The target was the catalytic subunit of a bacterial molybdopterin synthase.

Target sequence: MFSAIVRERIDPAHVLTLIGADQDGASLLFLGVVRDHNDGRSVGGMRYDTYEEMAAEVLSEIVDEAARSAGTDRIATIHRTGELEVGEVSVAIAVSSPHRAQAYDASRYIIEEIKKRLPVWKKERYSDGAEEWVEGRTPRAPDVAHQAPGAPDVAPKADGS

Starting minibinder sequence: GLTREQRFAILVLYITYLIFAAQDGPSAVSDQDLEALARVANEPDLLARLRRLGDGLVRQAAKESPQAAENVREVAERFDRAAERLRQ

Computed backbone of the complex, before any changes:
Amino acid sequence: MFSAIVRERIDPAHVLTLIGADQDGASLLFLGVVRDHNDGRSVGGMRYDTYEEMAAEVLSEIVDEAARSAGTDRIATIHRTGELEVGEVSVAIAVSSPHRAQAYDASRYIIEEIKKRLPVWKKERYSDGAEEWVEGRTPRAPDVAHQAPGAPDVAPKADGS
Amino acid sequence: GLTREQRFAILVLYITYLIFAAQDGPSAVSDQDLEALARVANEPDLLARLRRLGDGLVRQAAKESPQAAENVREVAERFDRAAERLRQ
């Protein structure tokens, strides 16, 4: 198993070299790619920001979970941070397994959990030169924040029941 | 006490503030936001973890520029002062 947060370009061919075993009959590669539009606005590029130490820990946890549930440890997942141009790869997920079902299951789990849990923030650069923070995984305010005396309204929103 | 999920959320929220400070300047994070976070994070072990996180983000931001590191350091110091005030 391999996981990393990297600043350099992701090479999909290299990522594929990080998986495989003689018993594996299936390989799968998923690429998240920077698009030229967001909500109808023309995008020239973006940057992802994170605290790399914590993001690497979270990504490693996600990969470990996927390996256990899908029954393969031949998984490589790389998420890029820093400046990216349109068409560049932001995330790569490679999985190999004896049969294709395990590879699909692991790949789907990993990308869905990254979107839910990986603490990365995206700042988009629009064609007009404007820059905006547009997407990030900011956790909900803890229940304690709503129970603490004097907690201001700026605490993260609680969605507790 | 705080649950594991609540502590993680507090860490991520602080990271959010420090990242915005690094990129947009220390005024991107208000003293009111830092005071609210200090109230929620008022456990000695969690405050120690947040301090170490701040130190780590200063070092990471320095790879970008001295100004980014200074921006993070200023917000981290404001947070530490807010947390200290709650001790009294």

Binding was never measured, and every structure and outcome here is a computational prediction.

The first design, p.Gln23Tyr in binder helix 1, was computed to be about neutral. Gln23 had lain against target Arg47, Asp49 and Trp133. In a shifted pose, tyrosine kept Arg47 and Asp49 and added a hydrogen bond to the latter, but lost Trp133. Gain and loss may have cancelled, and the starting sequence remained the incumbent.

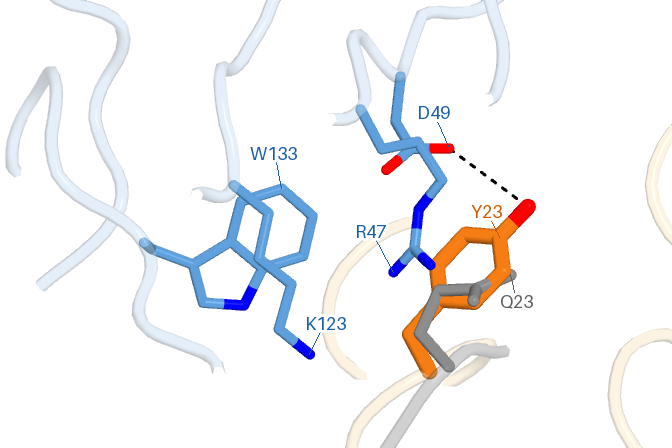
Binder p.Gln23Tyr, with the old side chain gray, the new one orange, and target Arg47, Asp49, Lys123 and Trp133 blue. Each close-up shows one of several predicted models, with close polar atoms joined by dashes; the discussion ignores those that don't recur across predictions.

The helix 1 change p.Ile15Phe was strongly disfavored by the calculation. Ile15 had nestled among target Tyr51, Met54 and Trp121, whereas with phenylalanine the binder could not be placed reliably. This hydrophobic patch may lack room for a rigid ring.

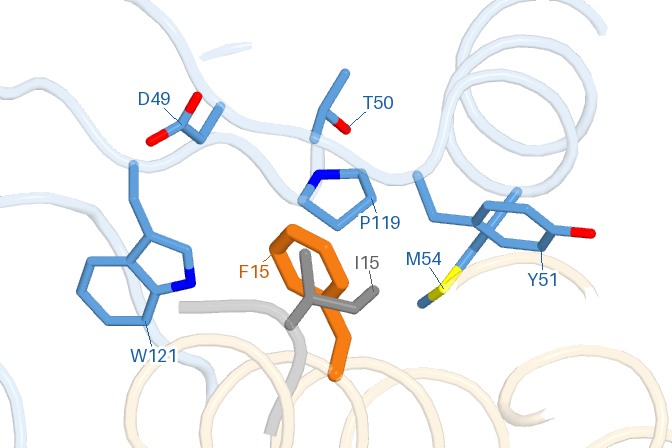
Binder p.Ile15Phe with target Tyr51, Met54, Pro119 and Trp121.

In helix 2, p.Gln32Tyr made little computed difference and was not kept. The binder moved, but neither side chain had a lasting partner on the target, so the aromatic ring presumably had nothing to contribute.

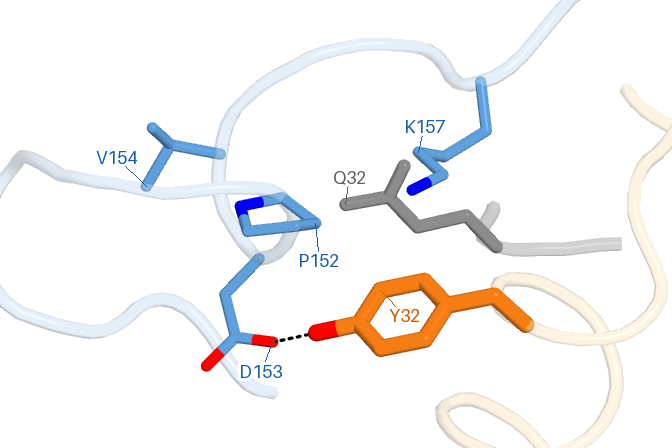
Binder p.Gln32Tyr with target Pro152, Asp153, Val154 and Lys157.

The design with p.Gln60Tyr, in helix 3, was computed to be highly unfavorable. Gln60 had hydrogen-bonded to the backbone of target Thr50 and Glu52 while resting against Tyr51 and Glu52. Tyrosine gave no dependable model of the complex. A glutamine amide can both donate and accept hydrogen bonds, and a bulky phenol probably could not reproduce its geometry.

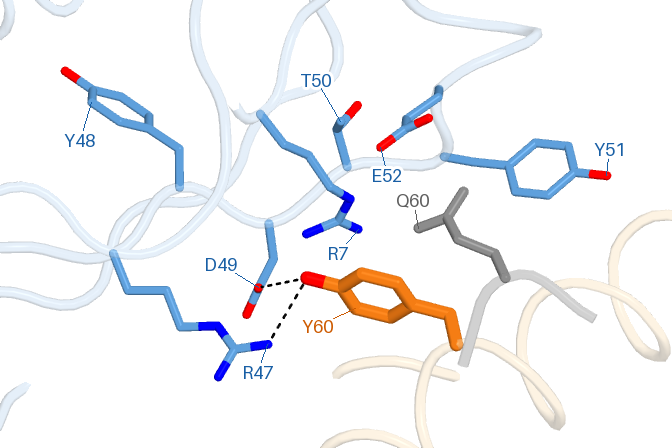
Binder p.Gln60Tyr with target Thr50, Tyr51 and Glu52.

The helix 1 change p.Leu13Ile had little computed effect, and the incumbent stayed. Leucine had made no consistent contact, and isoleucine only grazed target Val144, apparently too lightly to matter.

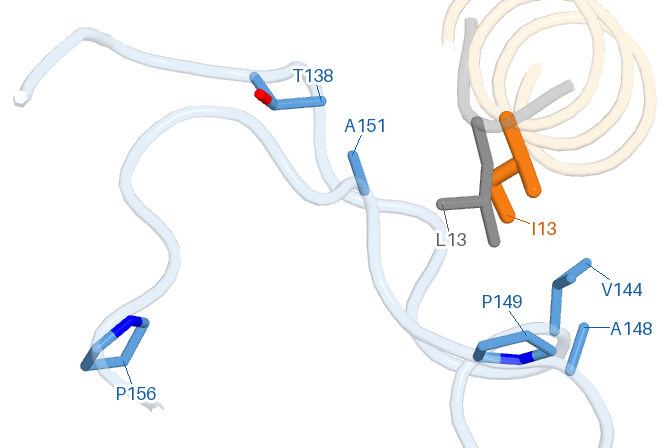
Binder p.Leu13Ile with target Thr138, Val144 and Ala148.

Removing a negative charge from helix 2 with p.Asp33Val was computed to be roughly neutral. Aspartate had no regular partner, and valine just reached target Ala151. The binder repositioned, bringing its Leu13 against target Val144 and its Phe20 against target Val154, but these contacts brought no evident benefit and the change was dropped.

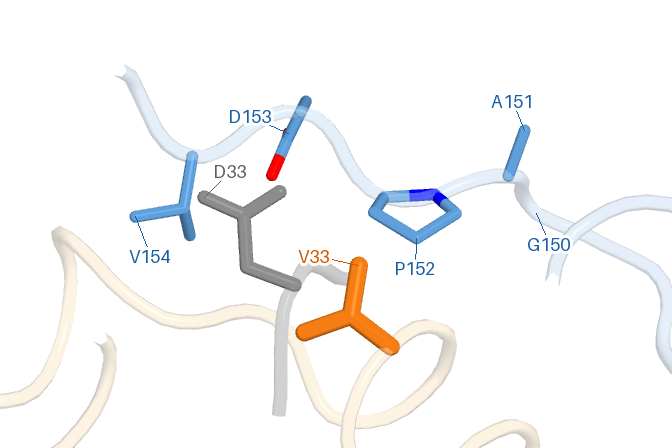
Binder p.Asp33Val with target Ala151, Pro152 and Val154.

Another helix 2 change, p.Val40Met, came out about level with the incumbent in the calculation and was set aside. Valine had touched target Ala145, while the longer methionine met Val144 in an altered pose. This looked like an even exchange of nonpolar contacts.

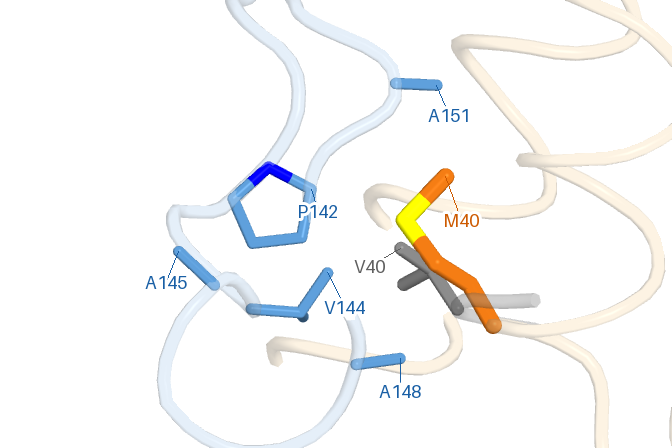
Binder p.Val40Met with target Pro142, Val144 and Ala145.

Back in helix 1, p.Ile19Leu was neither favored nor disfavored. Both isomers contacted target Asp49 and Thr50, but as the binder resettled, leucine met Trp121 where isoleucine had met Trp133, and binder Gln23 parted from target Asp49. One tryptophan may have stood in for the other. Ile19 was retained.

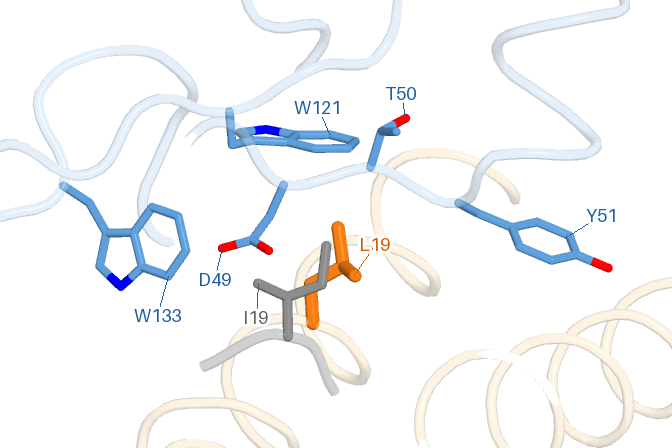
Binder p.Ile19Leu with target Asp49, Thr50, Trp121 and Trp133.

Shortening a helix 1 side chain with p.Gln23Thr was computed to be about neutral, leaving the incumbent in place. The pose changed, and threonine kept target Trp133 but no longer reached Arg47 or Asp49. Those two contacts seemed dispensable in this background.

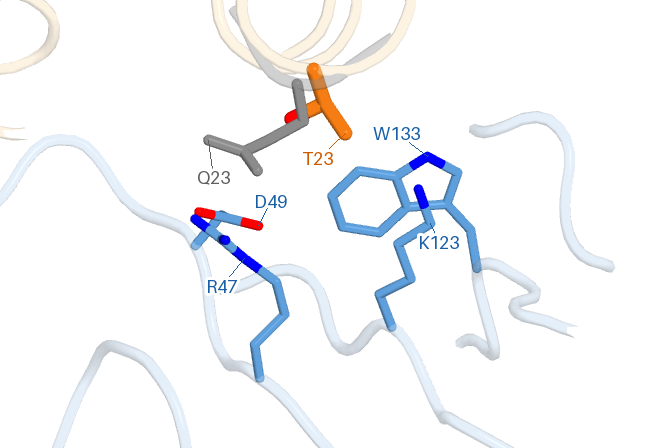
Binder p.Gln23Thr with target Arg47, Asp49 and Trp133.

The helix 1 change p.Leu11Gln was favored by the calculation, and this design became the incumbent. Leucine had leaned on target Met54, which glutamine only brushed, and the binder sat differently. A polar amide may suit a partly exposed edge, or the new pose may have helped, but the lighter contact alone did not explain the gain.

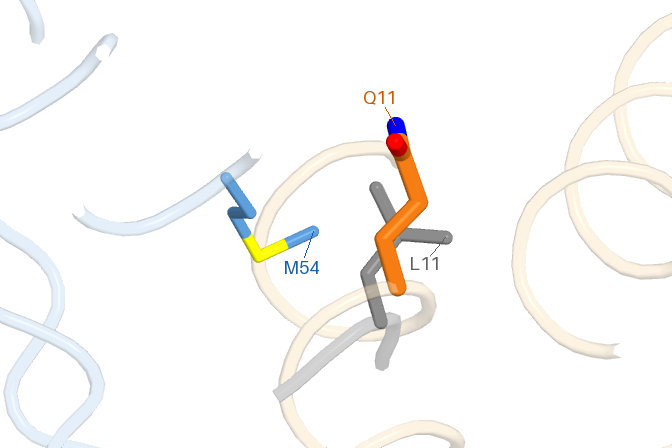
Binder p.Leu11Gln with target Met54.

With Gln11 in place, p.Ile19Arg was computed to be unfavorable. Ile19 had now been lying against target Asp49, Thr50 and Trp121. Arginine kept the last two and formed a salt bridge with Asp49. Elsewhere, binder Ile15 gained target Pro119 and binder Arg49 paired with target Glu57, but binder Val12 lost target Trp121 and binder Gln23 lost its packing against target Arg47 and Asp49. The new charge pairs apparently did not repay the disturbed packing.

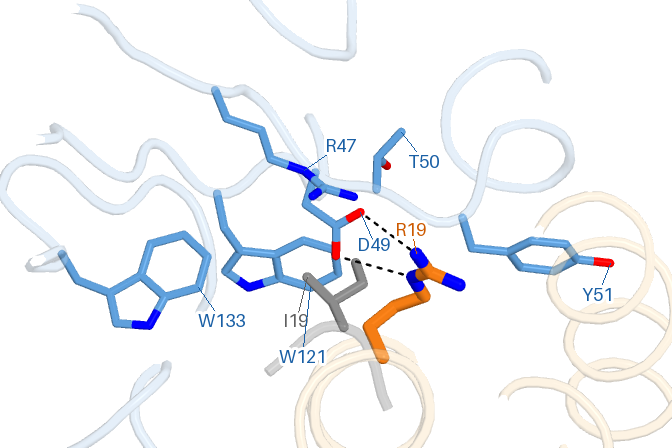
Binder p.Ile19Arg with target Arg47, Asp49, Thr50 and Trp121.

Repeated on the Gln11 incumbent, p.Ile19Leu was disfavored by the calculation. Leucine had the same target partners as isoleucine, Asp49, Thr50 and Trp121, but binder Gln23 lost its hydrogen bond to target Arg47 and its contact with Asp49. Those losses may have outweighed a salt bridge from binder Arg49 to target Glu57 and the separation of like-charged binder Glu64 and target Asp49. Since the same change had been neutral earlier, the preferred branching probably depended on the pose.

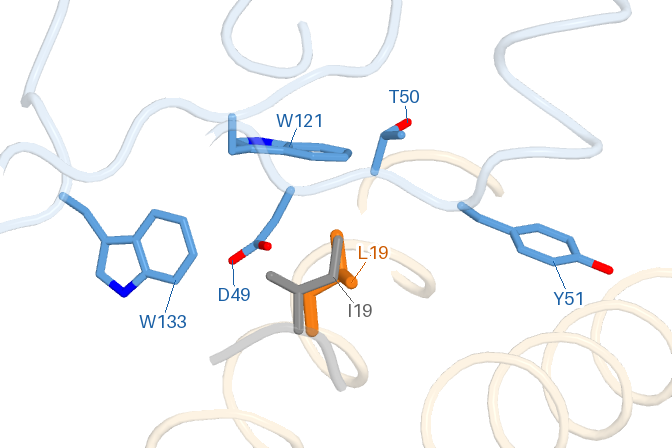
Binder p.Ile19Leu with target Asp49, Thr50, Tyr51 and Trp121.

In helix 3, p.Leu53Ile was computed to be favorable and was carried forward with Gln11. Leucine had touched target Tyr51 and Met54. Isoleucine kept only Tyr51, while binder Gln11 settled against Met54. Moving the branch nearer the backbone may have left room for that closer fit.

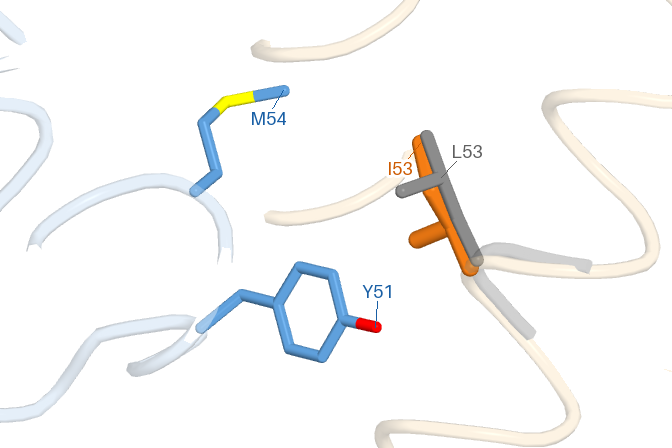
Binder p.Leu53Ile with target Tyr51 and Met54.

The design adding p.Gln23Ile was disfavored by the calculation. In this incumbent, Gln23 had hydrogen-bonded to target Arg47 and lain against Arg47, Asp49 and Trp133. Isoleucine, whose side chain cannot hydrogen-bond, kept only Asp49 and Trp133, and binder Ile19 lost target Trp133. Threonine had given up Arg47 harmlessly in the starting design, so that contact may have mattered only once the hydrogen bond had formed.

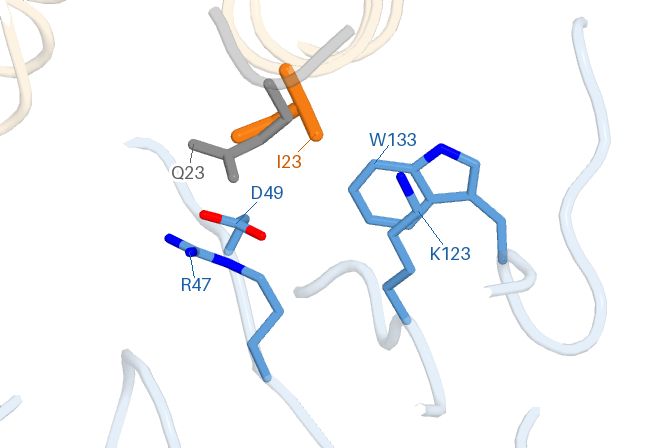
Binder p.Gln23Ile with target Arg47, Asp49 and Trp133.

Removing a helix 1 side chain with p.Thr16Gly was favored by the calculation, and Gly16 joined Gln11 and Ile53 in the incumbent. Threonine had pressed against target Trp121 and hydrogen-bonded to it. Glycine scarcely reached that ring, but binder Phe20, one helical turn along, now met it. The vacated space plausibly allowed an aromatic contact worth more than the lost bond, despite glycine's usual cost to a helix.

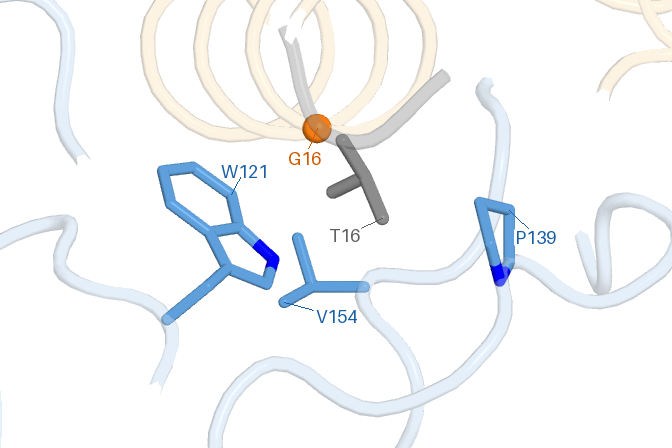
Binder p.Thr16Gly with target Trp121, Pro139 and Val154.

In the same helix, p.Phe20Arg was computed to be roughly neutral and was not adopted. Phenylalanine had covered target Trp121, Trp133 and Pro139, whereas arginine lay against target Lys157 instead. The contacts did not explain why this cost so little, which cautions against crediting Phe20 alone for the effect of Gly16.

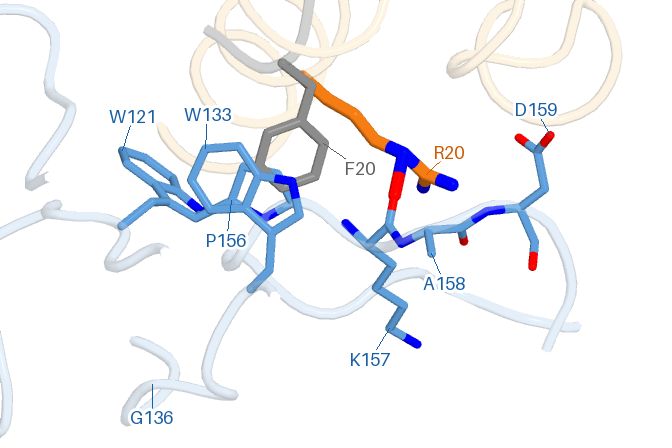
Binder p.Phe20Arg with target Trp121, Trp133 and Lys157.

The helix 3 change p.Arg52Lys made little difference to the calculation, and the incumbent stood. Both side chains were positively charged and only skimmed target Tyr51, so the interface probably saw little change.

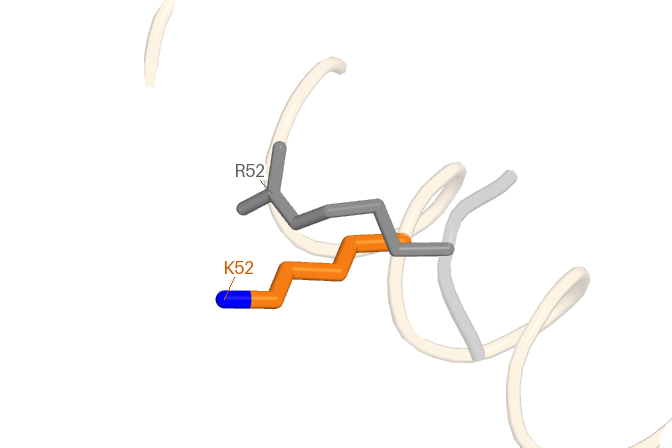
Binder p.Arg52Lys, with no target residue near enough to be drawn.

Also in helix 3, p.Gly56Tyr was computed to be unfavorable. Glycine had been in faint contact with target Tyr51, and tyrosine rested against it. However, binder Gln60 lost both its contact with Tyr51 and its hydrogen bond to the target Glu52 backbone, while binder Val12 lost target Pro119. The added ring seemed to displace more useful interactions than it supplied.

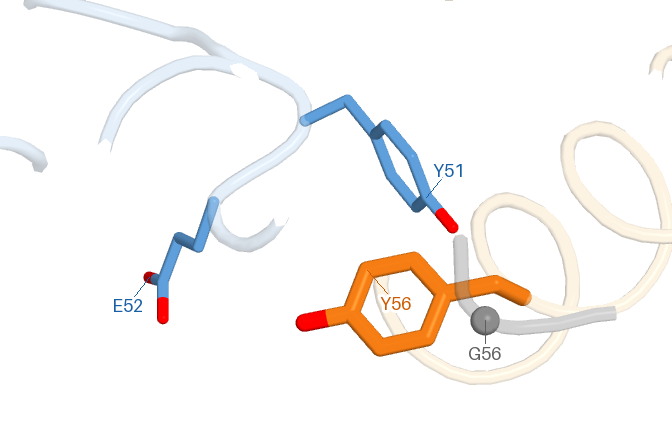
Binder p.Gly56Tyr with target Tyr51 and Glu52.

The best design overall carried p.Leu11Gln, p.Thr16Gly and p.Leu53Ile. It was strongly favored by the calculation over the starting sequence, and its interface was modelled with confidence.

Final minibinder sequence: GLTREQRFAIQVLYIGYLIFAAQDGPSAVSDQDLEALARVANEPDLLARLRRIGDGLVRQAAKESPQAAENVREVAERFDRAAERLRQ

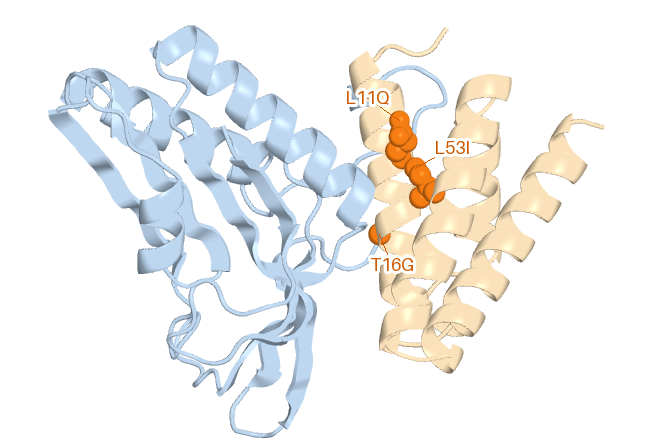
The whole final complex, with the target pale blue, the binder pale orange and side chains that differ from the start as orange spheres.

The predictions favored a binder that laid helices 1 and 3 across target Tyr51, Met54, Trp121 and Trp133. On helix 1, Phe8, Val12, Ile15, Ile19 and Phe20 supplied nonpolar contacts, with isoleucine preferred at 15 and, once Gln11 was present, at 19. Position 20 tolerated arginine. Glutamine was favored over leucine at 11, beside target Met54, and glycine over threonine at 16, beside target Trp121. On helix 3, aliphatic Ile53 and Leu57 covered target Tyr51.

Among the polar positions, the predictions favored glutamine at binder 60, bonded to the target backbone, and in the later designs at 23, next to target Arg47. Binder Asp24 paired with target Lys123, binder Arg49 with target Glu57, and binder Glu64 with target Arg7 and Arg47, although none of these was varied. The changes at binder 13, 32, 33, 40 and 52 mattered little. The predictions argued most strongly against aromatic rings at 15 and 60, and also against tyrosine at 56 and, with Gln11 present, arginine or leucine at 19 and isoleucine at 23.